Substitutions in a nanobody against Peptoniphilus Prp

The surface this nanobody covered on Prp, the ribosomal processing cysteine protease from Peptoniphilus, was mostly beta strand, with exposed tyrosines among lysines and glutamates. Nothing was measured at the bench: every structure and outcome here came from a prediction model.

Target sequence: MISIEIYKKDNLFFGFKSQGHADYSNGEYDIVCAGVSTLTQTLYFYLQDKGITDVEESQKQGYLYYKVKKNIEKPEVQAAFEFMLTGLELLKNNYSKYIKLKIMEVQND

Starting nanobody: EVQLLESGGGLVQPGGSLRLSCAASGRIDGSYDMAWFRQAPGKERELVSEILEGDIMAYADSVKGRFTISRDNSKNTLYLQMNSLKPEDTAVYYCNALEVGGEDPVDYWGQGTLVTVSS

This is the structural model for those sequences.
């Protein structure tokens, strides 16, 4: 099971956390893990190429956390998150036993 | 290594309040993602609320505005203040700690505490 959380504040996406393993293929050629990884890594590198570099990230085996710290309101940032979310929804629809996807509302004080 | 013990569950009427506590046996500082999950009968366990790095508090839509997560690092304790409780909040509530500061993420779970919201 891969759990993916997408974070919003004031209706703006700003980050995500991905954890776990799909276990679709018992550790061999796991296409579910590959799909999730491609979408999340593409978001990271796309935003970096767009000059969105004030970010926080932490990556380990079976864990990825990513947060944009500034300029989340820029159209290219929101479009990138929306594109990734659309791709993750497609994966979830085809592999629902292996992916949980949840949007979480953030309340900073 | 880290042991989590939930308390504060019980029976409450709709509209009531409860405060859940999760005592940790080890130091739970900023290198842990702390969360509350719940599991209603016949349903899958679901994420309710969490504290992320930087003291970012996130909530599932179903509890936003009614529940408040907090942490007291001096007491190694995570809290969930639950207000305006509804029958659909009836579930076993679990404390979760994910160590994210080491080489390998380590996931710790409590035993759970039962919350029943019934008239």
């Amino acid at each position: 099971m891969i759990s993916i959380e997408i974070y919003k504040k004031d209706n703006l996406f700003f980050g995500f956390k991905s954890q776990g393993h799909a276990d679709y293929s018992n550790g061999e050629y796991d296409i579910v893990c590959a799909g999730v990884s491609t979408l999340t890594q593409t978001l990271y590198f796309y935003l970096q190429d767009k000059g969105i570099t004030d970010v926080e990230e932490s990556q380990k085996q079976g864990y990825l956390y990513y947060k944009v710290k500034k300029n989340i309101e820029k159209p290219e940032v929101q479009a990138a998150f929306e594109f990734m979310l659309t791709g993750l929804e497609l994966l979830k629809n085809n592999y629902s036993k292996y992916i949980k996807l949840k949007i979480m509302e953030v309340q900073n004080d | 290594e880290v042991q989590l013990l939930e308390s504060g569950g019980g029976l409450v009427q709709p509209g009531g309040s409860l405060r859940l506590s999760c005592a940790a046996s080890g130091r739970i500082d900023g290198s842990y993602d702390m969360a509350w999950f719940r599991q209603a009968p016949g349903k899958e366990r679901e994420l309710v609320s969490e504290i992320l790095e930087g003291d970012i508090m996130a909530y599932a839509d179903s509890v936003k505005g009614r529940f408040t997560i907090s942490r007291d690092n001096s007491k190694n304790t995570l809290y969930l203040q639950m207000n305006s409780l509804k029958p659909e909040d009836t579930a076993v509530y679990y404390c979760n700690a994910l160590e994210v500061g080491g080489e390998d993420p380590v996931d710790y779970w409590g035993q759970g505490t039962l919350v029943t919201v019934s008239s």

Numbering runs sequentially along each chain and follows no antibody scheme. Each mutant was made from, and compared with, the baseline, meaning the best design up to that point. Substitutions were always in the binder.

Mutant 1. A58V was in CDR2, where the alanine rested against target Y7 and M104. Checked in silico, it looked like a major downgrade. The model could no longer place the binder with confidence, which suggested too little room for a branched side chain.

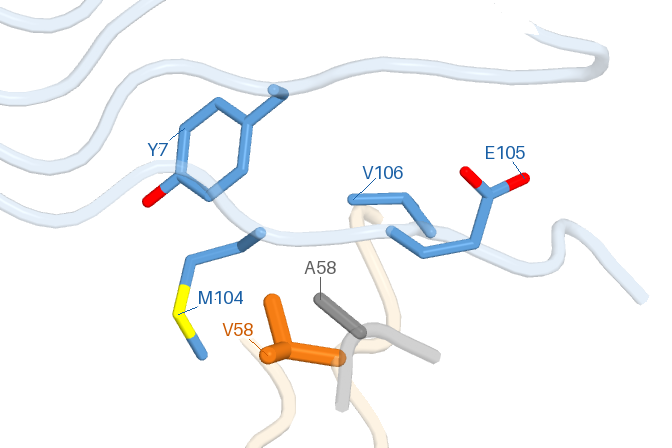
A58V beside target Y7, M104, E105 and V106, with the old side chain gray, the new one orange and target residues blue. These views use one predicted model apiece and draw its polar contacts as dashes; the text goes by what most predictions agree on, which may be fewer bonds.

Mutant 2. M57S replaced a CDR2 methionine that only grazed the target from E105 to N108. Predicted binding deteriorated. The serine's backbone hydrogen-bonded to that of target Q107, but this apparently did not make up for losing a large nonpolar side chain.

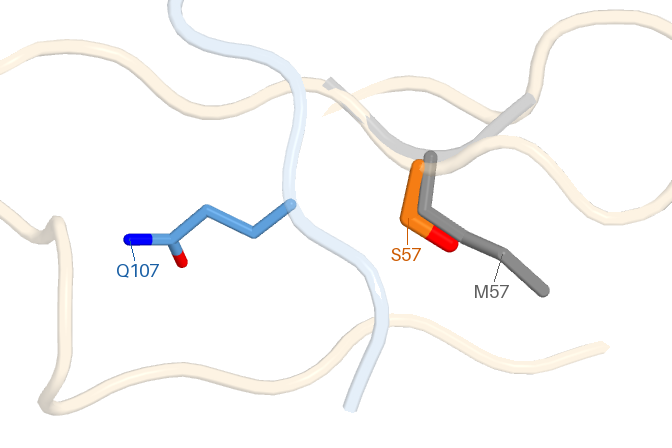
M57S near target Q107.

Mutant 3. D104E lengthened a CDR3 aspartate that had minimal contact with target Q61. Versus the baseline, it was predicted to bind better, and it was carried forward. The glutamate also only brushed Q61, so the contacts did not explain the gain.

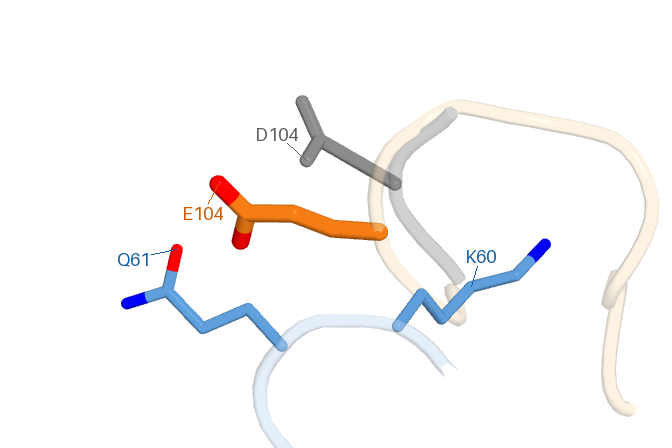
D104E with target K60 and Q61.

Mutant 4. E103D shortened the neighboring CDR3 glutamate, which skimmed target K60 and Q61. The substitution was predicted to be neutral and was not kept. Aspartate stayed just as peripheral, so length probably mattered little here.

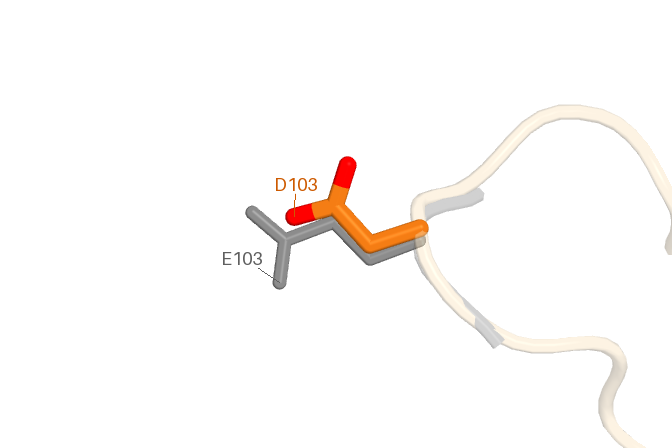
E103D, with no target residue near enough to draw.

Mutant 5. V100S altered a CDR3 valine that lay against target Y63 and made a backbone hydrogen bond to target K60. In the model, this form gripped the target less tightly. Serine still touched Y63, but the hydrogen bond was gone. Valine's branched shape may have held the loop in position to make it.

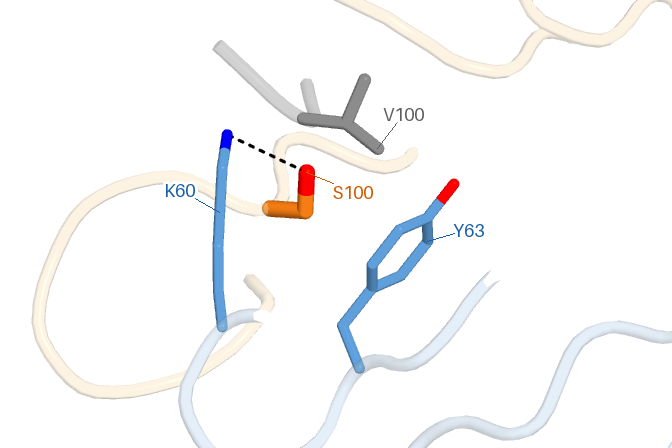
V100S with target K60 and Y63.

Mutant 6. L98S removed a CDR3 leucine that also leaned on target Y63. The predicted call was sharply reduced binding. No reliable complex emerged, plausibly because a small polar residue could not replace leucine's hydrophobic cover over the ring.

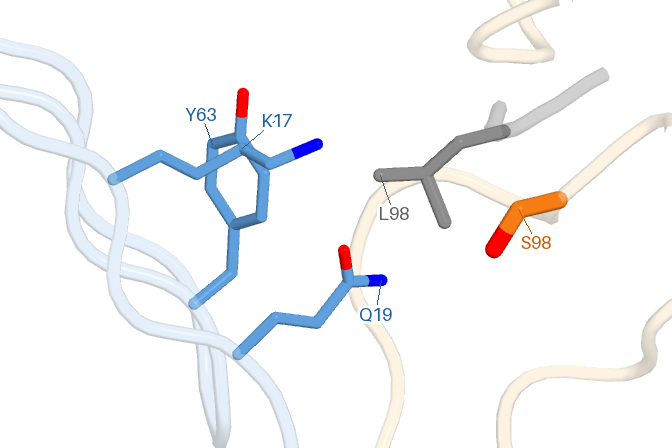
L98S with target K17, Q19 and Y63.

Mutant 7. Y59W enlarged a CDR2 tyrosine that paired backbone to backbone with target E105 and lay against target Q107. Computationally, it looked like a downgrade. Tryptophan kept both interactions and pressed on E105, while binder M57 and I69 gained contacts with Q107. However, binder A58 lost target Y7 and binder I56 lost target V106, so the bigger ring may have shifted how CDR2 sat.

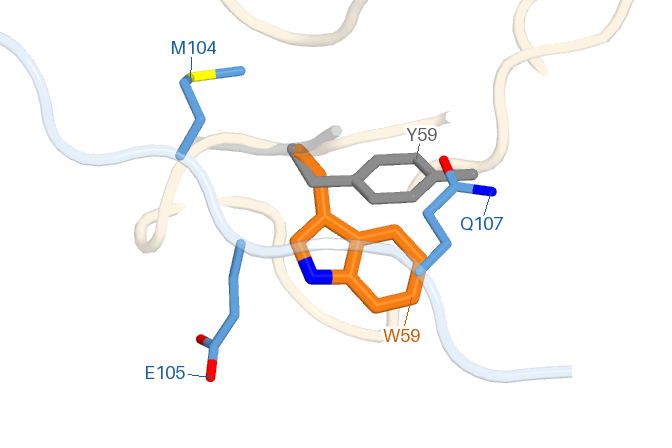
Y59W with target M104, E105 and Q107.

Mutant 8. M57F put a ring in place of the methionine, whose backbone in this baseline was hydrogen-bonded to that of target Q107. Predicted binding held steady, and methionine stayed. Phenylalanine retained the bond. Since serine had also made it yet fared worse, nonpolar bulk seemed to be what counted.

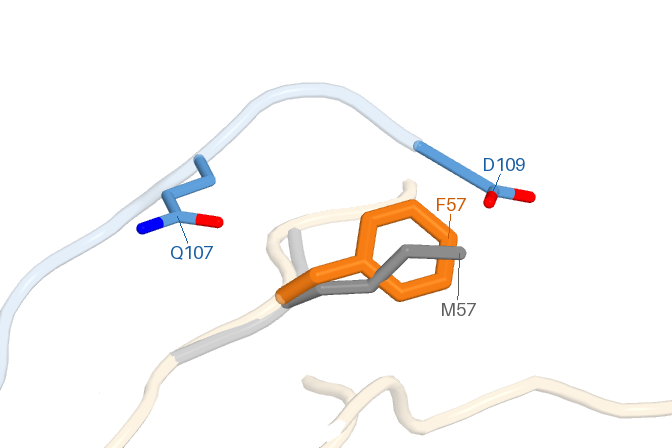
M57F with target Q107 and D109.

Mutant 9. L52Y replaced a CDR2 leucine nestled against target Y7 and K17. It was predicted to bind far worse than the baseline. The model found no convincing arrangement of the pair, probably because a long, rigid ring did not fit the leucine's space.

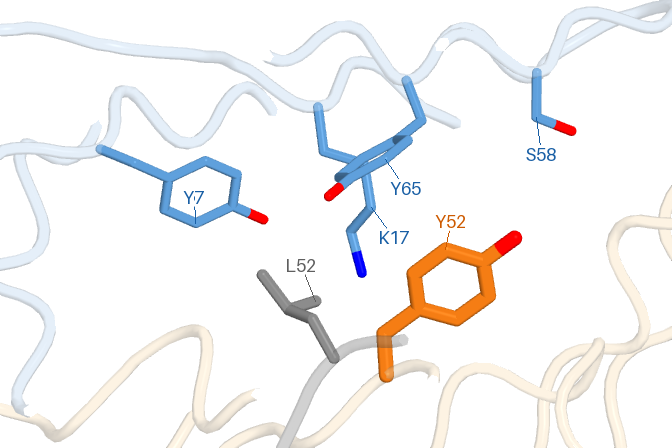
L52Y with target Y7, K17, S58 and Y65.

Mutant 10. V100T revisited the valine that contacted target Y63 and K60. It was predicted to be neutral for binding, so valine remained. Threonine preserved both the Y63 packing and the backbone bond to K60. It shares valine's beta branch, which serine lacks, pointing to shape as more important than polarity.

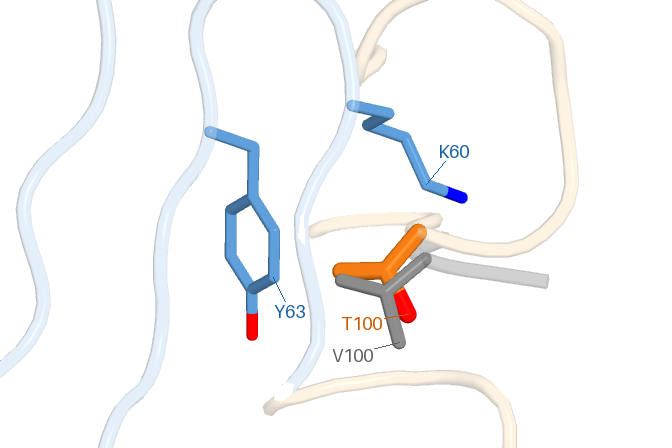
V100T with target K60 and Y63.

Mutant 11. G54D added a side chain to a CDR2 glycine that had no consistent target contact. This form was modelled as gripping more tightly and became the baseline. The aspartate made a salt bridge with target K67 and both hydrogen-bonded to and lay against target Y65. Binder L52 also picked up Y65, binder I56 reached target F14, and binder E53 was no longer close to target E56. Together these likely outweighed the new carboxylate's own proximity to E56.

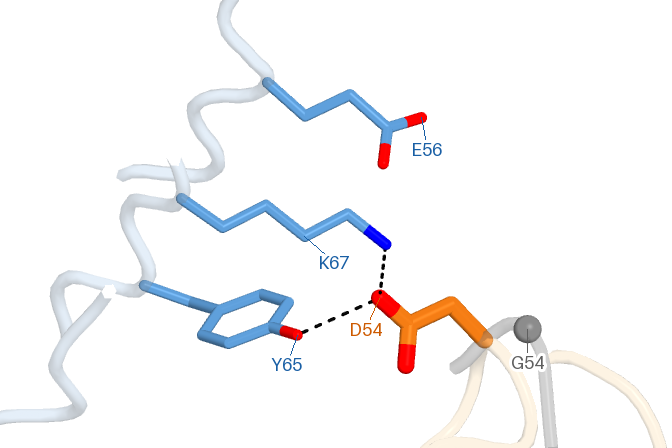
G54D with target E56, Y65 and K67.

Mutant 12. E103N took the charge off the CDR3 glutamate at the fringe of target K60 and Q61. The prediction was no real change in binding, and it was set aside. Asparagine made equally faint contact, suggesting that the charge had contributed little.

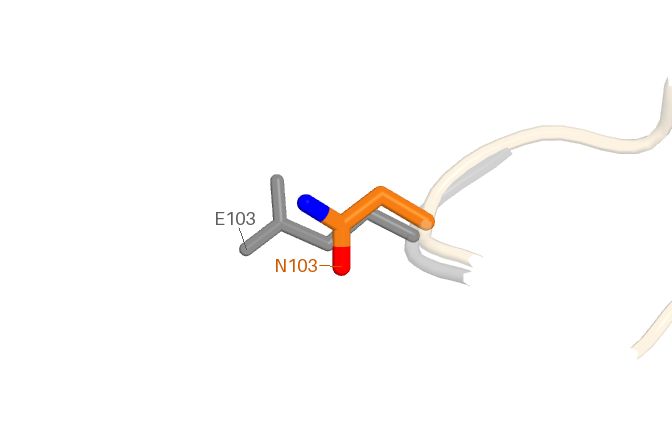
E103N, with no target residue within drawing range.

Mutant 13. D33R reversed the charge of a CDR1 aspartate that formed a salt bridge with target K17 and a hydrogen bond with target Y63. In silico, it came out as a downgrade. Arginine lost both and put a positive charge beside K17, a likely source of repulsion. Binder I56 also let go of target F14, and binder G102 lost a backbone hydrogen bond to target K60.

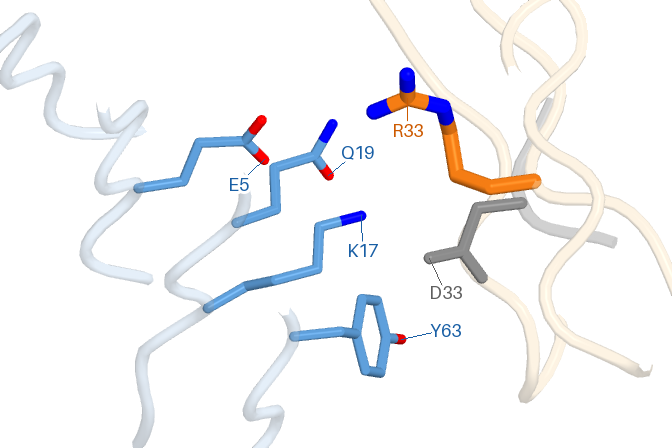
D33R with target E5, K17, Q19 and Y63.

Mutant 14. E103I placed a hydrophobic residue where glutamate had hardly reached target K60 and Q61. Computed binding held level, and the baseline stood. Isoleucine engaged them no further, so, as with aspartate and asparagine, the side chain seemed too far out to matter.

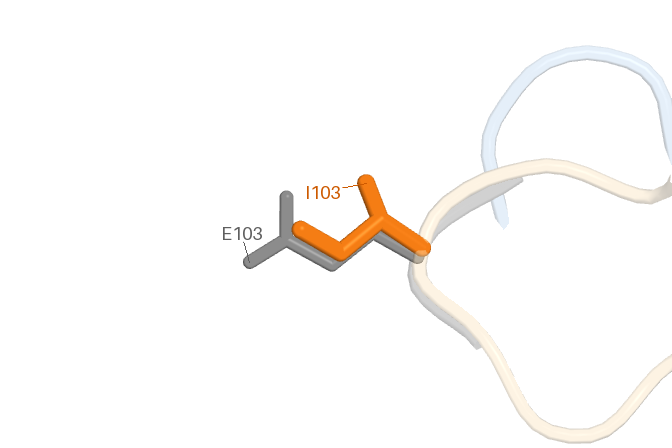
E103I, with no target residue close enough to show.

Mutant 15. Y59L swapped out the CDR2 tyrosine that ran alongside target E105 and Q107. It was predicted to bind better than the baseline and was adopted. Leucine kept the backbone pairing and the Q107 packing, and binder E50 settled against target Y7. Binder L47 lost a backbone bond to target K102. As with tryptophan, binder M57 and I69 gained Q107 and I56 lost V106, so those shifts alone could not explain the gain. The smaller leucine may have allowed them without pulling A58 off Y7.

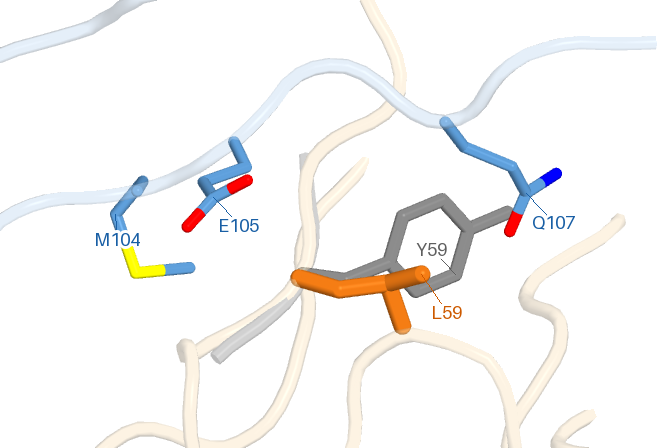
Y59L with target M104, E105 and Q107.

Mutant 16. E50Q neutralized a CDR2 glutamate that formed a salt bridge with target K17 and packed and hydrogen-bonded against target Y7, but sat near the like charge of target E5. It was predicted to be neutral and was not kept. Glutamine hydrogen-bonded to E5 and Y7 and touched target M104. Losing the salt bridge probably offset the relief from repulsion.

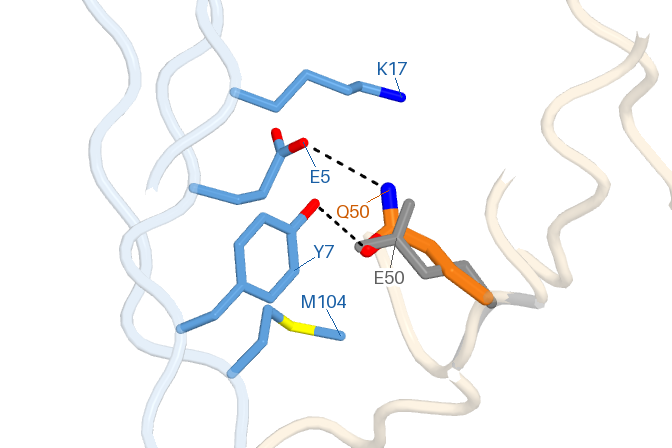
E50Q with target E5, Y7, K17 and M104.

The best design overall was G54D/Y59L/D104E, predicted to bind far better than the starting nanobody, with a confidently modelled interface.

Final sequence: EVQLLESGGGLVQPGGSLRLSCAASGRIDGSYDMAWFRQAPGKERELVSEILEDDIMALADSVKGRFTISRDNSKNTLYLQMNSLKPEDTAVYYCNALEVGGEEPVDYWGQGTLVTVSS

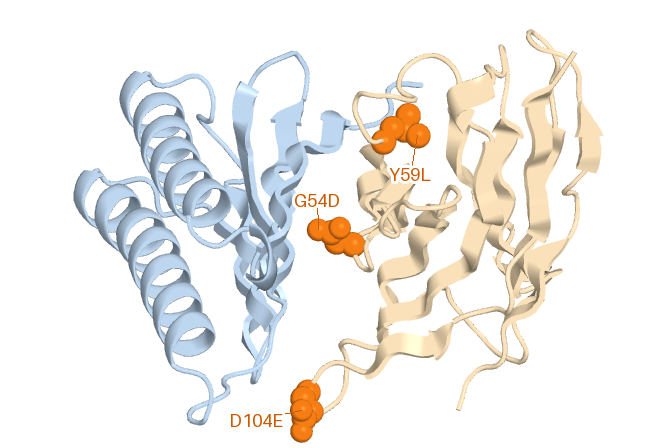
The whole final complex, with the target pale blue, the binder pale orange and side chains that differ from the start as orange spheres.

For this target, the predictions favored compact nonpolar side chains against the exposed tyrosines: binder A58 and L52 on target Y7, and binder L98 with a beta-branched residue at 100 on target Y63. Along the target's C-terminal strand, they favored backbone pairing through binder positions 57 and 59, with nonpolar bulk at 57 and leucine over either aromatic at 59.

They also favored acids facing the target's lysines, with binder D33 at K17 and D54 at K67. Framework E44 and E46 met target K100 and K102 in the final model, though neither was varied. Binder position 50 accepted glutamate or glutamine, 103 tolerated everything tried, and 104 preferred glutamate to aspartate for unclear reasons. The changes to avoid, by these predictions, were extra bulk at 52, 58 or 59, serine at 57, 98 or 100, and a positive charge at 33.